Reshaping a nanobody interface on an ABM domain protein, one design at a time

The target is an ABM domain-containing protein from the PVC group of bacteria, and the sequence used here may be a single domain of it.

Target sequence: MIEIKTIAEFRVKGDQTEAFRSMLAGALVETRSFEGYKGVDIFEDQEKSVFYELSNWGSHSDYDRYLAWRTEQGIGDLLGPMLGGGFPEGFGVRKFEKADI

The site combines a helical stretch, from D64 to D77, with a loop at F87 to E89 and a strand from F91 to K95. It offers greasy patches (L67, A68, F87, P88), acidic side chains (D64, E72, D77) and one basic side chain, K95.

The binder is a nanobody, numbered sequentially along its chain.

Starting nanobody sequence: EVQLVESGGGLVQAGGSLRLSCAASGRTSSILVVGWFRQAPGKERTFVARIGWRSGRTYYADSVKGRFTISRDNAKNTVYLQMNSLKPEDTAIYYCAAIAILPDSRLKRYWGQGTQVTVSS

Modelled complex:
């Protein structure tokens, strides 16, 4: 299994950033216990109102199971009002394998 | 691509029942969740129910709990919404929706065409 990094981008409406921070902090409690989770760092571009979630996972399939679990729980319903473009359009994610350099 | 086709809508008296069907086709293995939304005239589309495609876990809006039941038949790639104890305020166009995961982990939402449910008093 190949450990991966994900970069998730959230384009948050300017007047929703405090609500978003609170929601994300709460959600991360469960994320830290999910199978395959390896770590997360959160970064904010305050000027553009964009949050970046950089997370590590044990495999591509570990992350895919996590995303499916969040989606069926309705995270999109919570995120939609907070995101410019709604959900899933205001959310982006890419998965990466470590380059051998 | 995923295609969704709703059926089962119609006119029913208050207190009655209807069963909606949503048949999925195309890349159905990529589906994560299927659900129902509804839209009354002049109102926003609102969540009704959803079911995890693989997990079978169900979720309902408070306004329909105890009256509506979502279920699936994965052999037929079909999701059902059993609507009991219908009220005039349940009158709406009901849309089936799916969220699927693409090979690069991006999500995509798909909508059916909608089916009209009208509950008369």

In the starting model, the binder's L32 and V33 (CDR1) lie against the helix around A68, T71 and E72. From CDR2, R50 pairs with D77 and R57 with E72, while S55 hydrogen-bonds to E72 and Y59 rests on E72 and Q73. From CDR3, I99, I101, L107 and R109 supply packing, and S105 hydrogen-bonds to D64 and K95. Every structure and every verdict below is a computer model's view of the interface, not a laboratory result. Each design is compared with the reference, meaning the best design so far.

The first design carries Y to N at position 59, in CDR2. The mutation is predicted to be tolerated, with binding about level, and the reference stays. The binder's Y59 packs against the target's E72 and Q73, whereas N59 only grazes them. The lost aromatic contact probably contributes little to predicted binding.

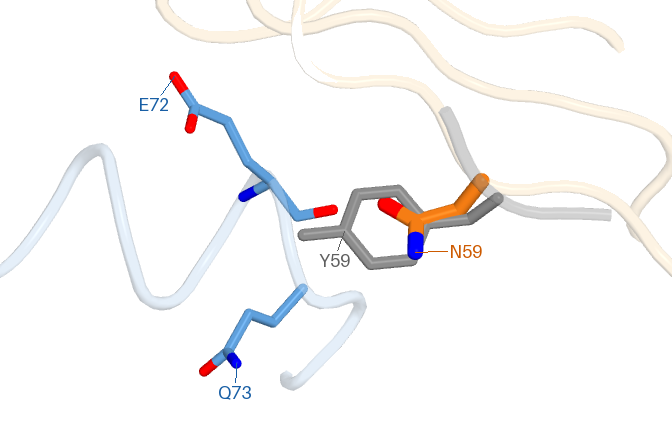
Y to N at position 59, with the old side chain in gray, the new one in orange and the target's E72 and Q73 in blue. In every panel, a dashed line is a polar contact in that particular model; the description keeps to bonds found in a majority of the models.

The second design pairs G to M at position 52 with I to L at position 99. It is a far poorer predicted binder, so the reference is unchanged. G52 sits close to E72, and I99 packs on T71 and F87; after the change, the model cannot place either new residue reliably. Methionine is much bulkier than glycine and may not fit, but the pair leaves the blame unassigned.

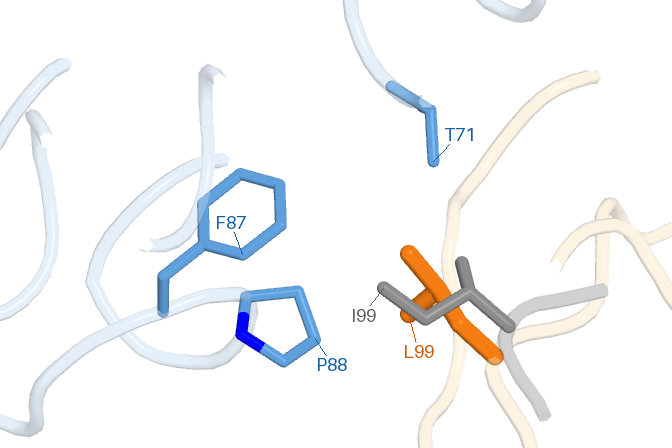
I to L at position 99, near the target's T71, F87 and P88.

Next come Y to E at position 59 and R to Q at position 109. The calculation sees no real difference, and neither mutation is carried forward. E59 makes only light contact with E72 and Q73, while Q109 still packs on P88 as R109 does. Since glutamine is uncharged, the positive charge at 109 may matter less than the packing.

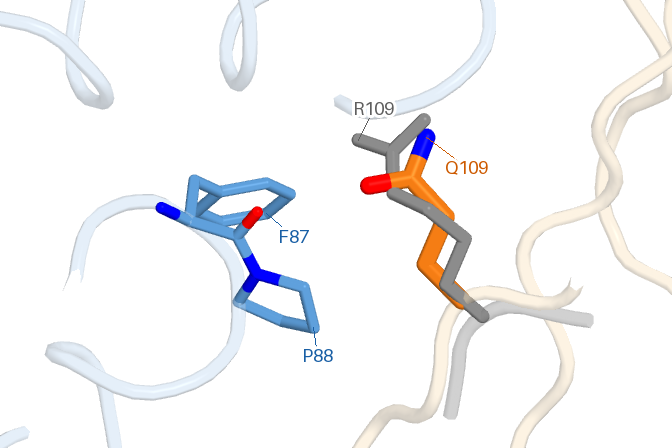
R to Q at position 109, beside the target's F87 and P88.

Another design changes two CDR3 neighbors, R to Y at position 106 and L to Y at position 107. Together they are predicted to impair binding, and the reference holds. Y107 keeps L107's contacts with L67, F87 and P88, then adds T71, F91 and a hydrogen bond to T71. Y106 merely brushes R94, much as R106 brushes V93. The contacts alone do not explain the loss; a ring at 107 may simply be too large.

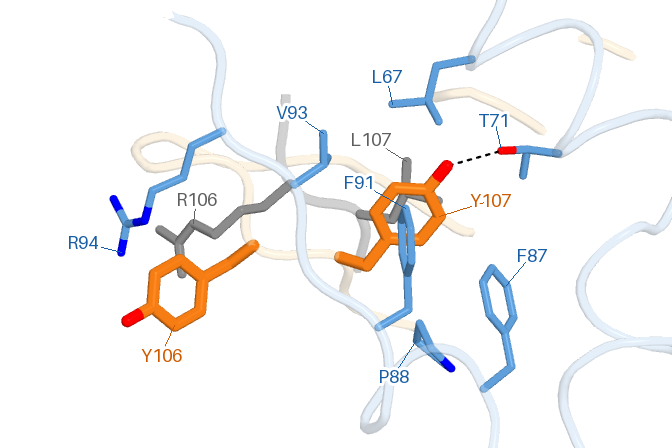
R to Y at position 106 and L to Y at position 107, with the target's L67, T71, F87, P88, F91, V93 and R94.

At position 57 in CDR2, R to K is tried alone. The mutation is neither favored nor disfavored by the calculation, and R57 stays in the reference. Lysine keeps the positive charge but loses the salt bridge with E72, touching it only lightly. That salt bridge therefore appears to add little to predicted binding.

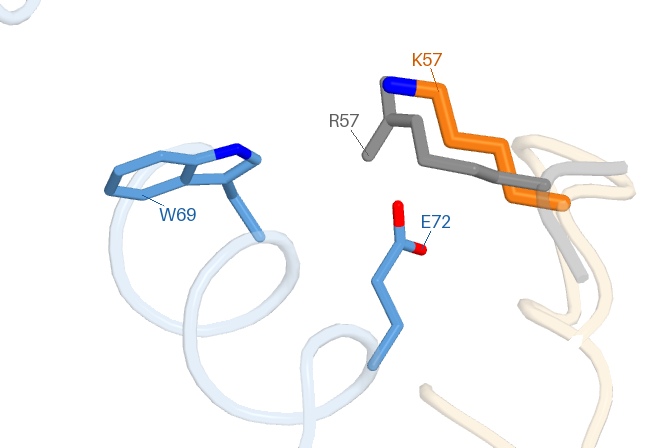
R to K at position 57, near the target's W69 and E72.

The following design combines L to P at position 32 with I to M at position 101. It is a better predicted binder and becomes the reference, with both mutations carried forward. P32 still packs on A68 and T71. M101 keeps the contact with D64 and extends to L67 and A68, a plausible benefit of its longer, nonpolar side chain. R54 and S55 also gain backbone hydrogen bonds to E72, while R50 gives up its bond to the backbone of E72. The pair does not show which mutation helps.

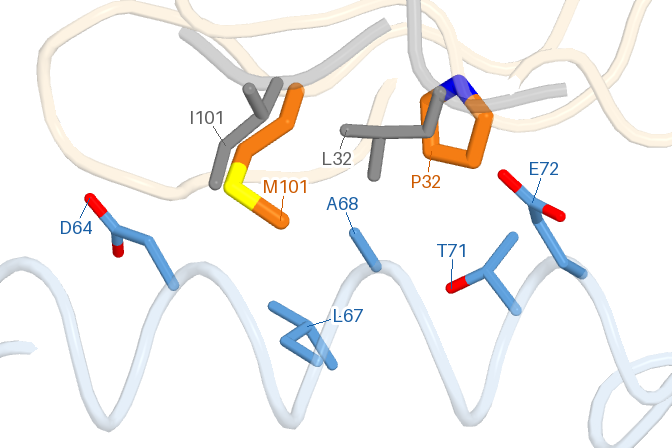
L to P at position 32 and I to M at position 101, with the target's D64, L67, A68, T71 and E72.

From this reference, P to R at position 32 is combined with R to F at position 109. The calculation strongly disfavors the pair, and both mutations are dropped. P32 rests on A68 and T71, and R109 on P88, but neither replacement has a dependable modelled position. A charged arginine may be poorly suited to the spot beside A68, though phenylalanine could be equally responsible.

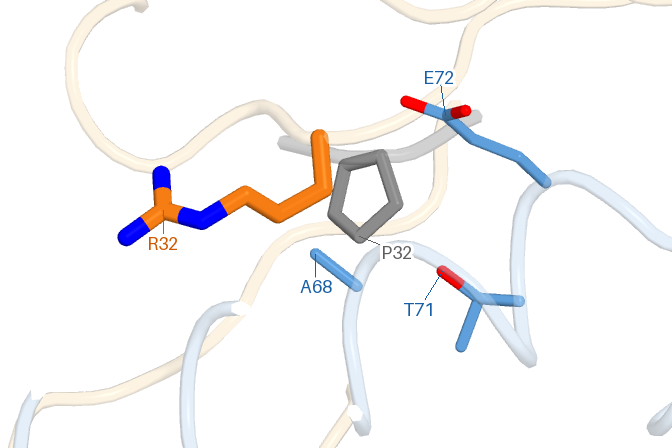
P to R at position 32, near the target's A68, T71 and E72.

Two arginines are then replaced: R to L at position 57 and R to N at position 106. The design is predicted to bind better, so L57 and N106 enter the reference. R57, which hydrogen-bonds to Q73 in this reference, gives way to a leucine that only skims E72 and Q73. N106 packs on V93 and its side chain hydrogen-bonds to that residue's backbone, where R106 made only slight contact. A small polar side chain seems to suit the strand edge, but the two effects are not yet separated.

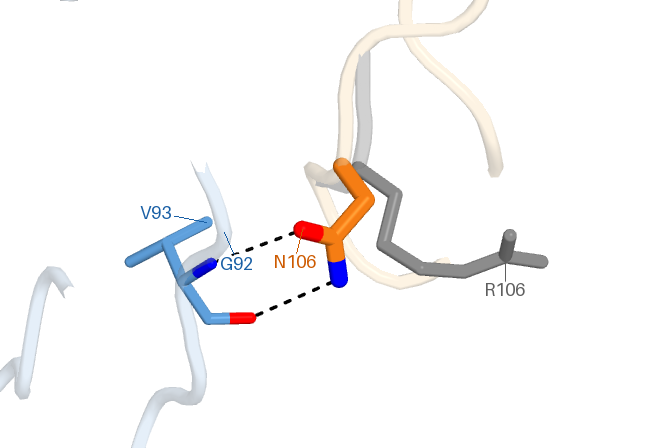
R to N at position 106, beside the target's G92 and V93.

A single mutation, N to I at position 106, follows. It is predicted to be damaging, and N106 is retained. Isoleucine has no steady contact with the target, so both the packing on V93 and the side-chain hydrogen bond to its backbone disappear. Because isoleucine's side chain cannot hydrogen-bond, this loss is a likely cause.

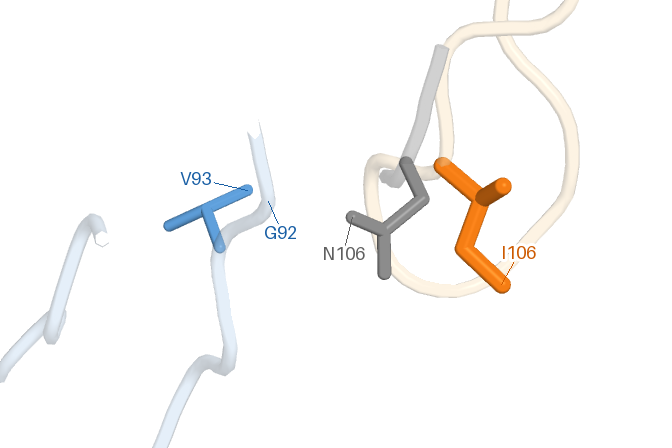
N to I at position 106, near the target's G92 and V93.

In CDR2, S to N at position 55 is joined by L to W at position 57. This is a poorer predicted binder, and the reference keeps S55 and L57. N55 preserves the backbone hydrogen bond to E72 but swaps the serine side chain's own bond for packing. W57 packs on Q73 more firmly than L57 does. Losing the serine's side-chain bond may outweigh that extra contact, although the pair cannot confirm it.

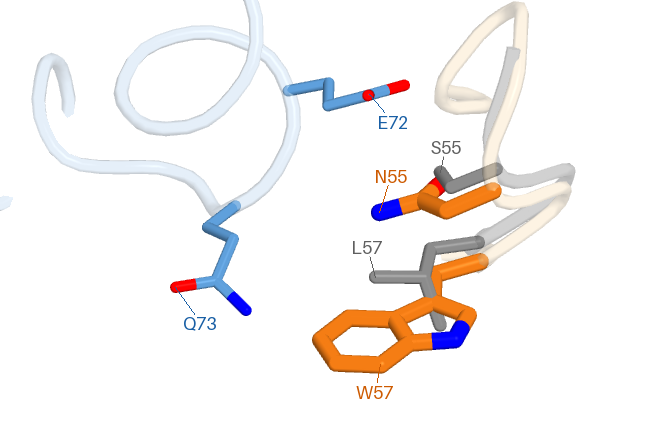
S to N at position 55 and L to W at position 57, with the target's E72 and Q73.

Position 54, also in CDR2, changes from R to P. The mutation is predicted to impair binding, so R54 remains. R54 makes a backbone hydrogen bond to E72; P54 only grazes that residue, and the neighboring W53 forms a backbone bond to it instead. Proline's restricted backbone may suit this loop poorly.

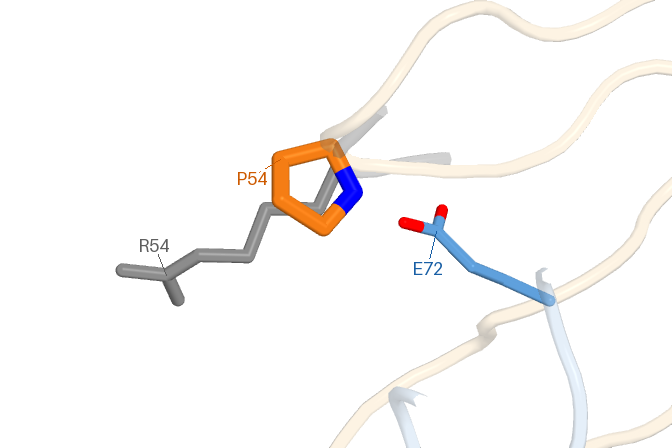
R to P at position 54, beside the target's E72.

The next pair is P to N at position 32 and D to L at position 104. Predicted binding falls sharply, and the reference stands. N32 keeps A68 and hydrogen-bonds to T71, while L104 trades a light touch on K95 for one on V93. Elsewhere, S105 no longer packs on K95, and N106 loses its bond to the V93 backbone. Removing the acidic side chain near basic K95 may contribute, but the design does not isolate it.

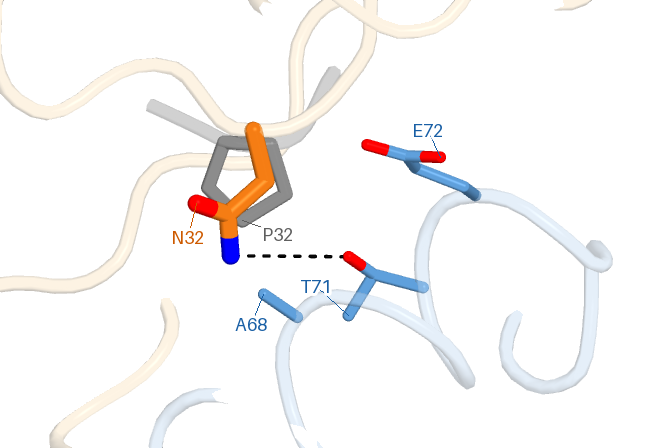
P to N at position 32, near the target's A68, T71 and E72.

Another pair brings L to T at position 57 and S to V at position 105. It is a much poorer predicted binder, leaving the reference as it was. T57 touches only E72, and lightly. V105 packs on Y63, V93 and K95 but gives up the serine's hydrogen bonds to D64 and K95. Valine's side chain cannot replace those bonds, a likely cost even with more packing.

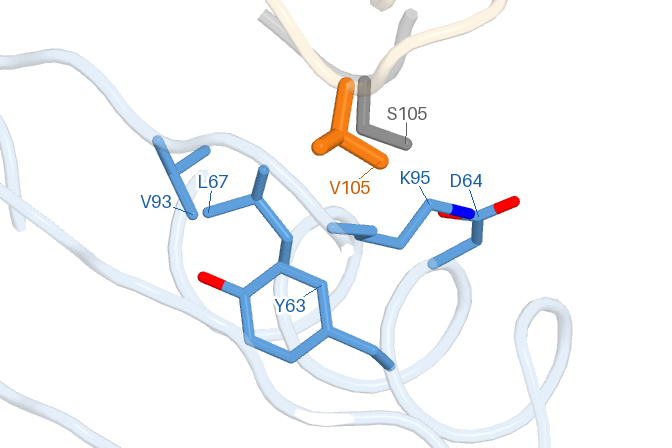
S to V at position 105, with the target's Y63, D64, L67, V93 and K95.

Position 32 is then changed alone, from P to L. The mutation is predicted to be advantageous, and L32 joins the reference, restoring the starting residue. Both side chains pack on A68 and T71, so the contacts do not explain the gain.

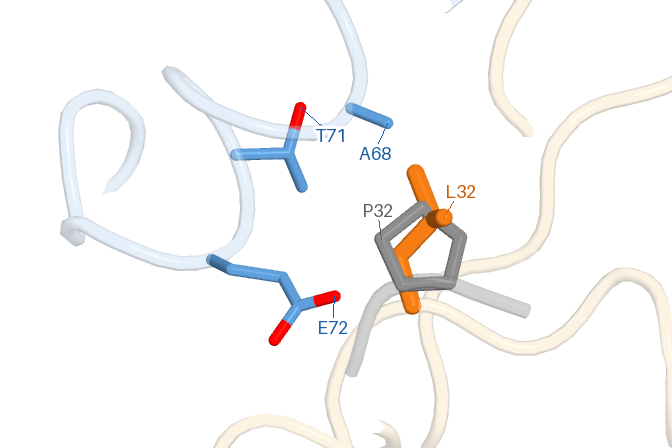
P to L at position 32, near the target's A68, T71 and E72.

With that reference, L to A at position 32 is combined with M to L at position 101. The pair is predicted to be badly damaging, and neither mutation is kept. A32 still meets T71 but loses A68, while L101 retains M101's contacts with D64, L67 and A68. Alanine's smaller side chain offers less nonpolar surface, which may account for part of the drop.

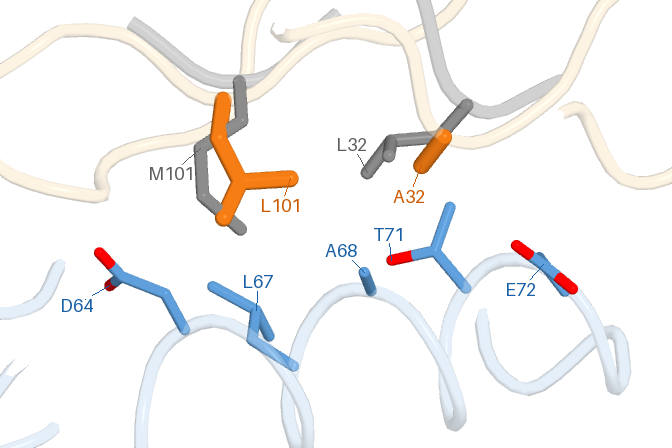
L to A at position 32 and M to L at position 101, with the target's D64, L67, A68, T71 and E72.

At position 107 in CDR3, L to V is tested by itself. The calculation disfavors it strongly, so L107 stays. V107 still packs on L67, F87 and P88 but loses F91, and N106 no longer packs on V93. Valine is shorter than leucine and probably fills this nonpolar pocket less well.

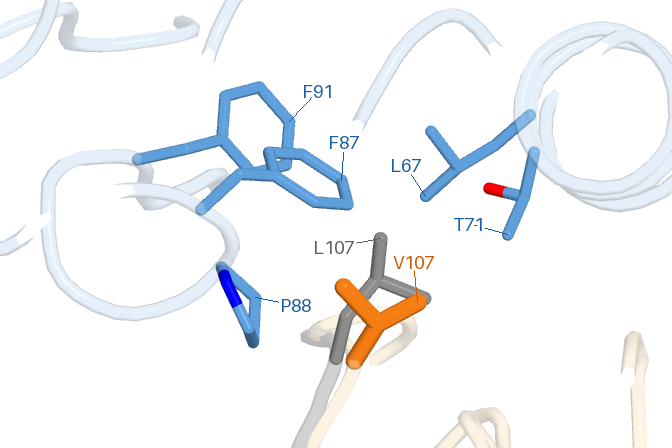
L to V at position 107, with the target's L67, T71, F87, P88 and F91.

The last design joins R to F at position 50 with S to N at position 105. It is a far poorer predicted binder and does not replace the reference. R50 forms a salt bridge with D77, and S105 hydrogen-bonds to D64 and K95; the model places neither replacement with confidence. Phenylalanine cannot supply arginine's positive charge, a plausible cost, but the contribution of N105 remains unknown.

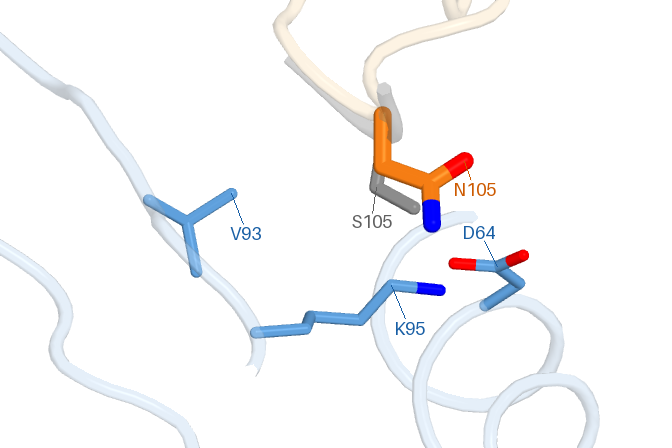
S to N at position 105, laid onto the earlier design's pose, with the target's D64, V93 and K95.

The overall best is therefore the reference set by the return to L32. Compared with the start, it carries R to L at position 57, I to M at position 101 and R to N at position 106, and it is predicted to be a far better binder.

Final nanobody sequence: EVQLVESGGGLVQAGGSLRLSCAASGRTSSILVVGWFRQAPGKERTFVARIGWRSGLTYYADSVKGRFTISRDNAKNTVYLQMNSLKPEDTAIYYCAAIAMLPDSNLKRYWGQGTQVTVSS

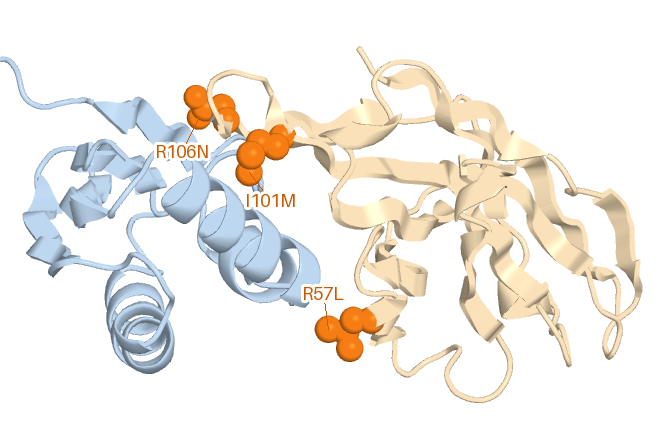
The whole final complex, with the target in pale blue, the binder in pale orange and the side chains that differ from the start as orange spheres.

What this target wants, as far as the predictions go, is a nonpolar core framed by a few well-placed polar contacts. At 107, they favor leucine against L67, F87, P88 and F91: valine alone is much worse, and tyrosine is worse within a pair. At 32, leucine beats proline directly, while arginine, asparagine and alanine appear only in poor pairs. Methionine at 101 suits D64, L67 and A68, though its benefit is never isolated.

Around this core, position 106 favors a small polar side chain that can reach the V93 backbone; asparagine beats isoleucine directly. Serine at 105 is best kept for its bonds to D64 and K95, and arginine at 50 for its salt bridge with D77, though the evidence for both comes from paired mutations. At 54, proline is best avoided, and S55 is a sensible residue to keep for its bonds to E72.

Other positions are more forgiving. Asparagine is tolerated at 59, and lysine can replace arginine at 57. Leucine at 57 belongs to a favored pair, so its own share is uncertain. At 109, glutamine is tolerated alongside a change at 59, while phenylalanine appears only in a poor pair. The broader lesson is that more contacts do not guarantee a better prediction: the fit and chemistry of each side chain matter too.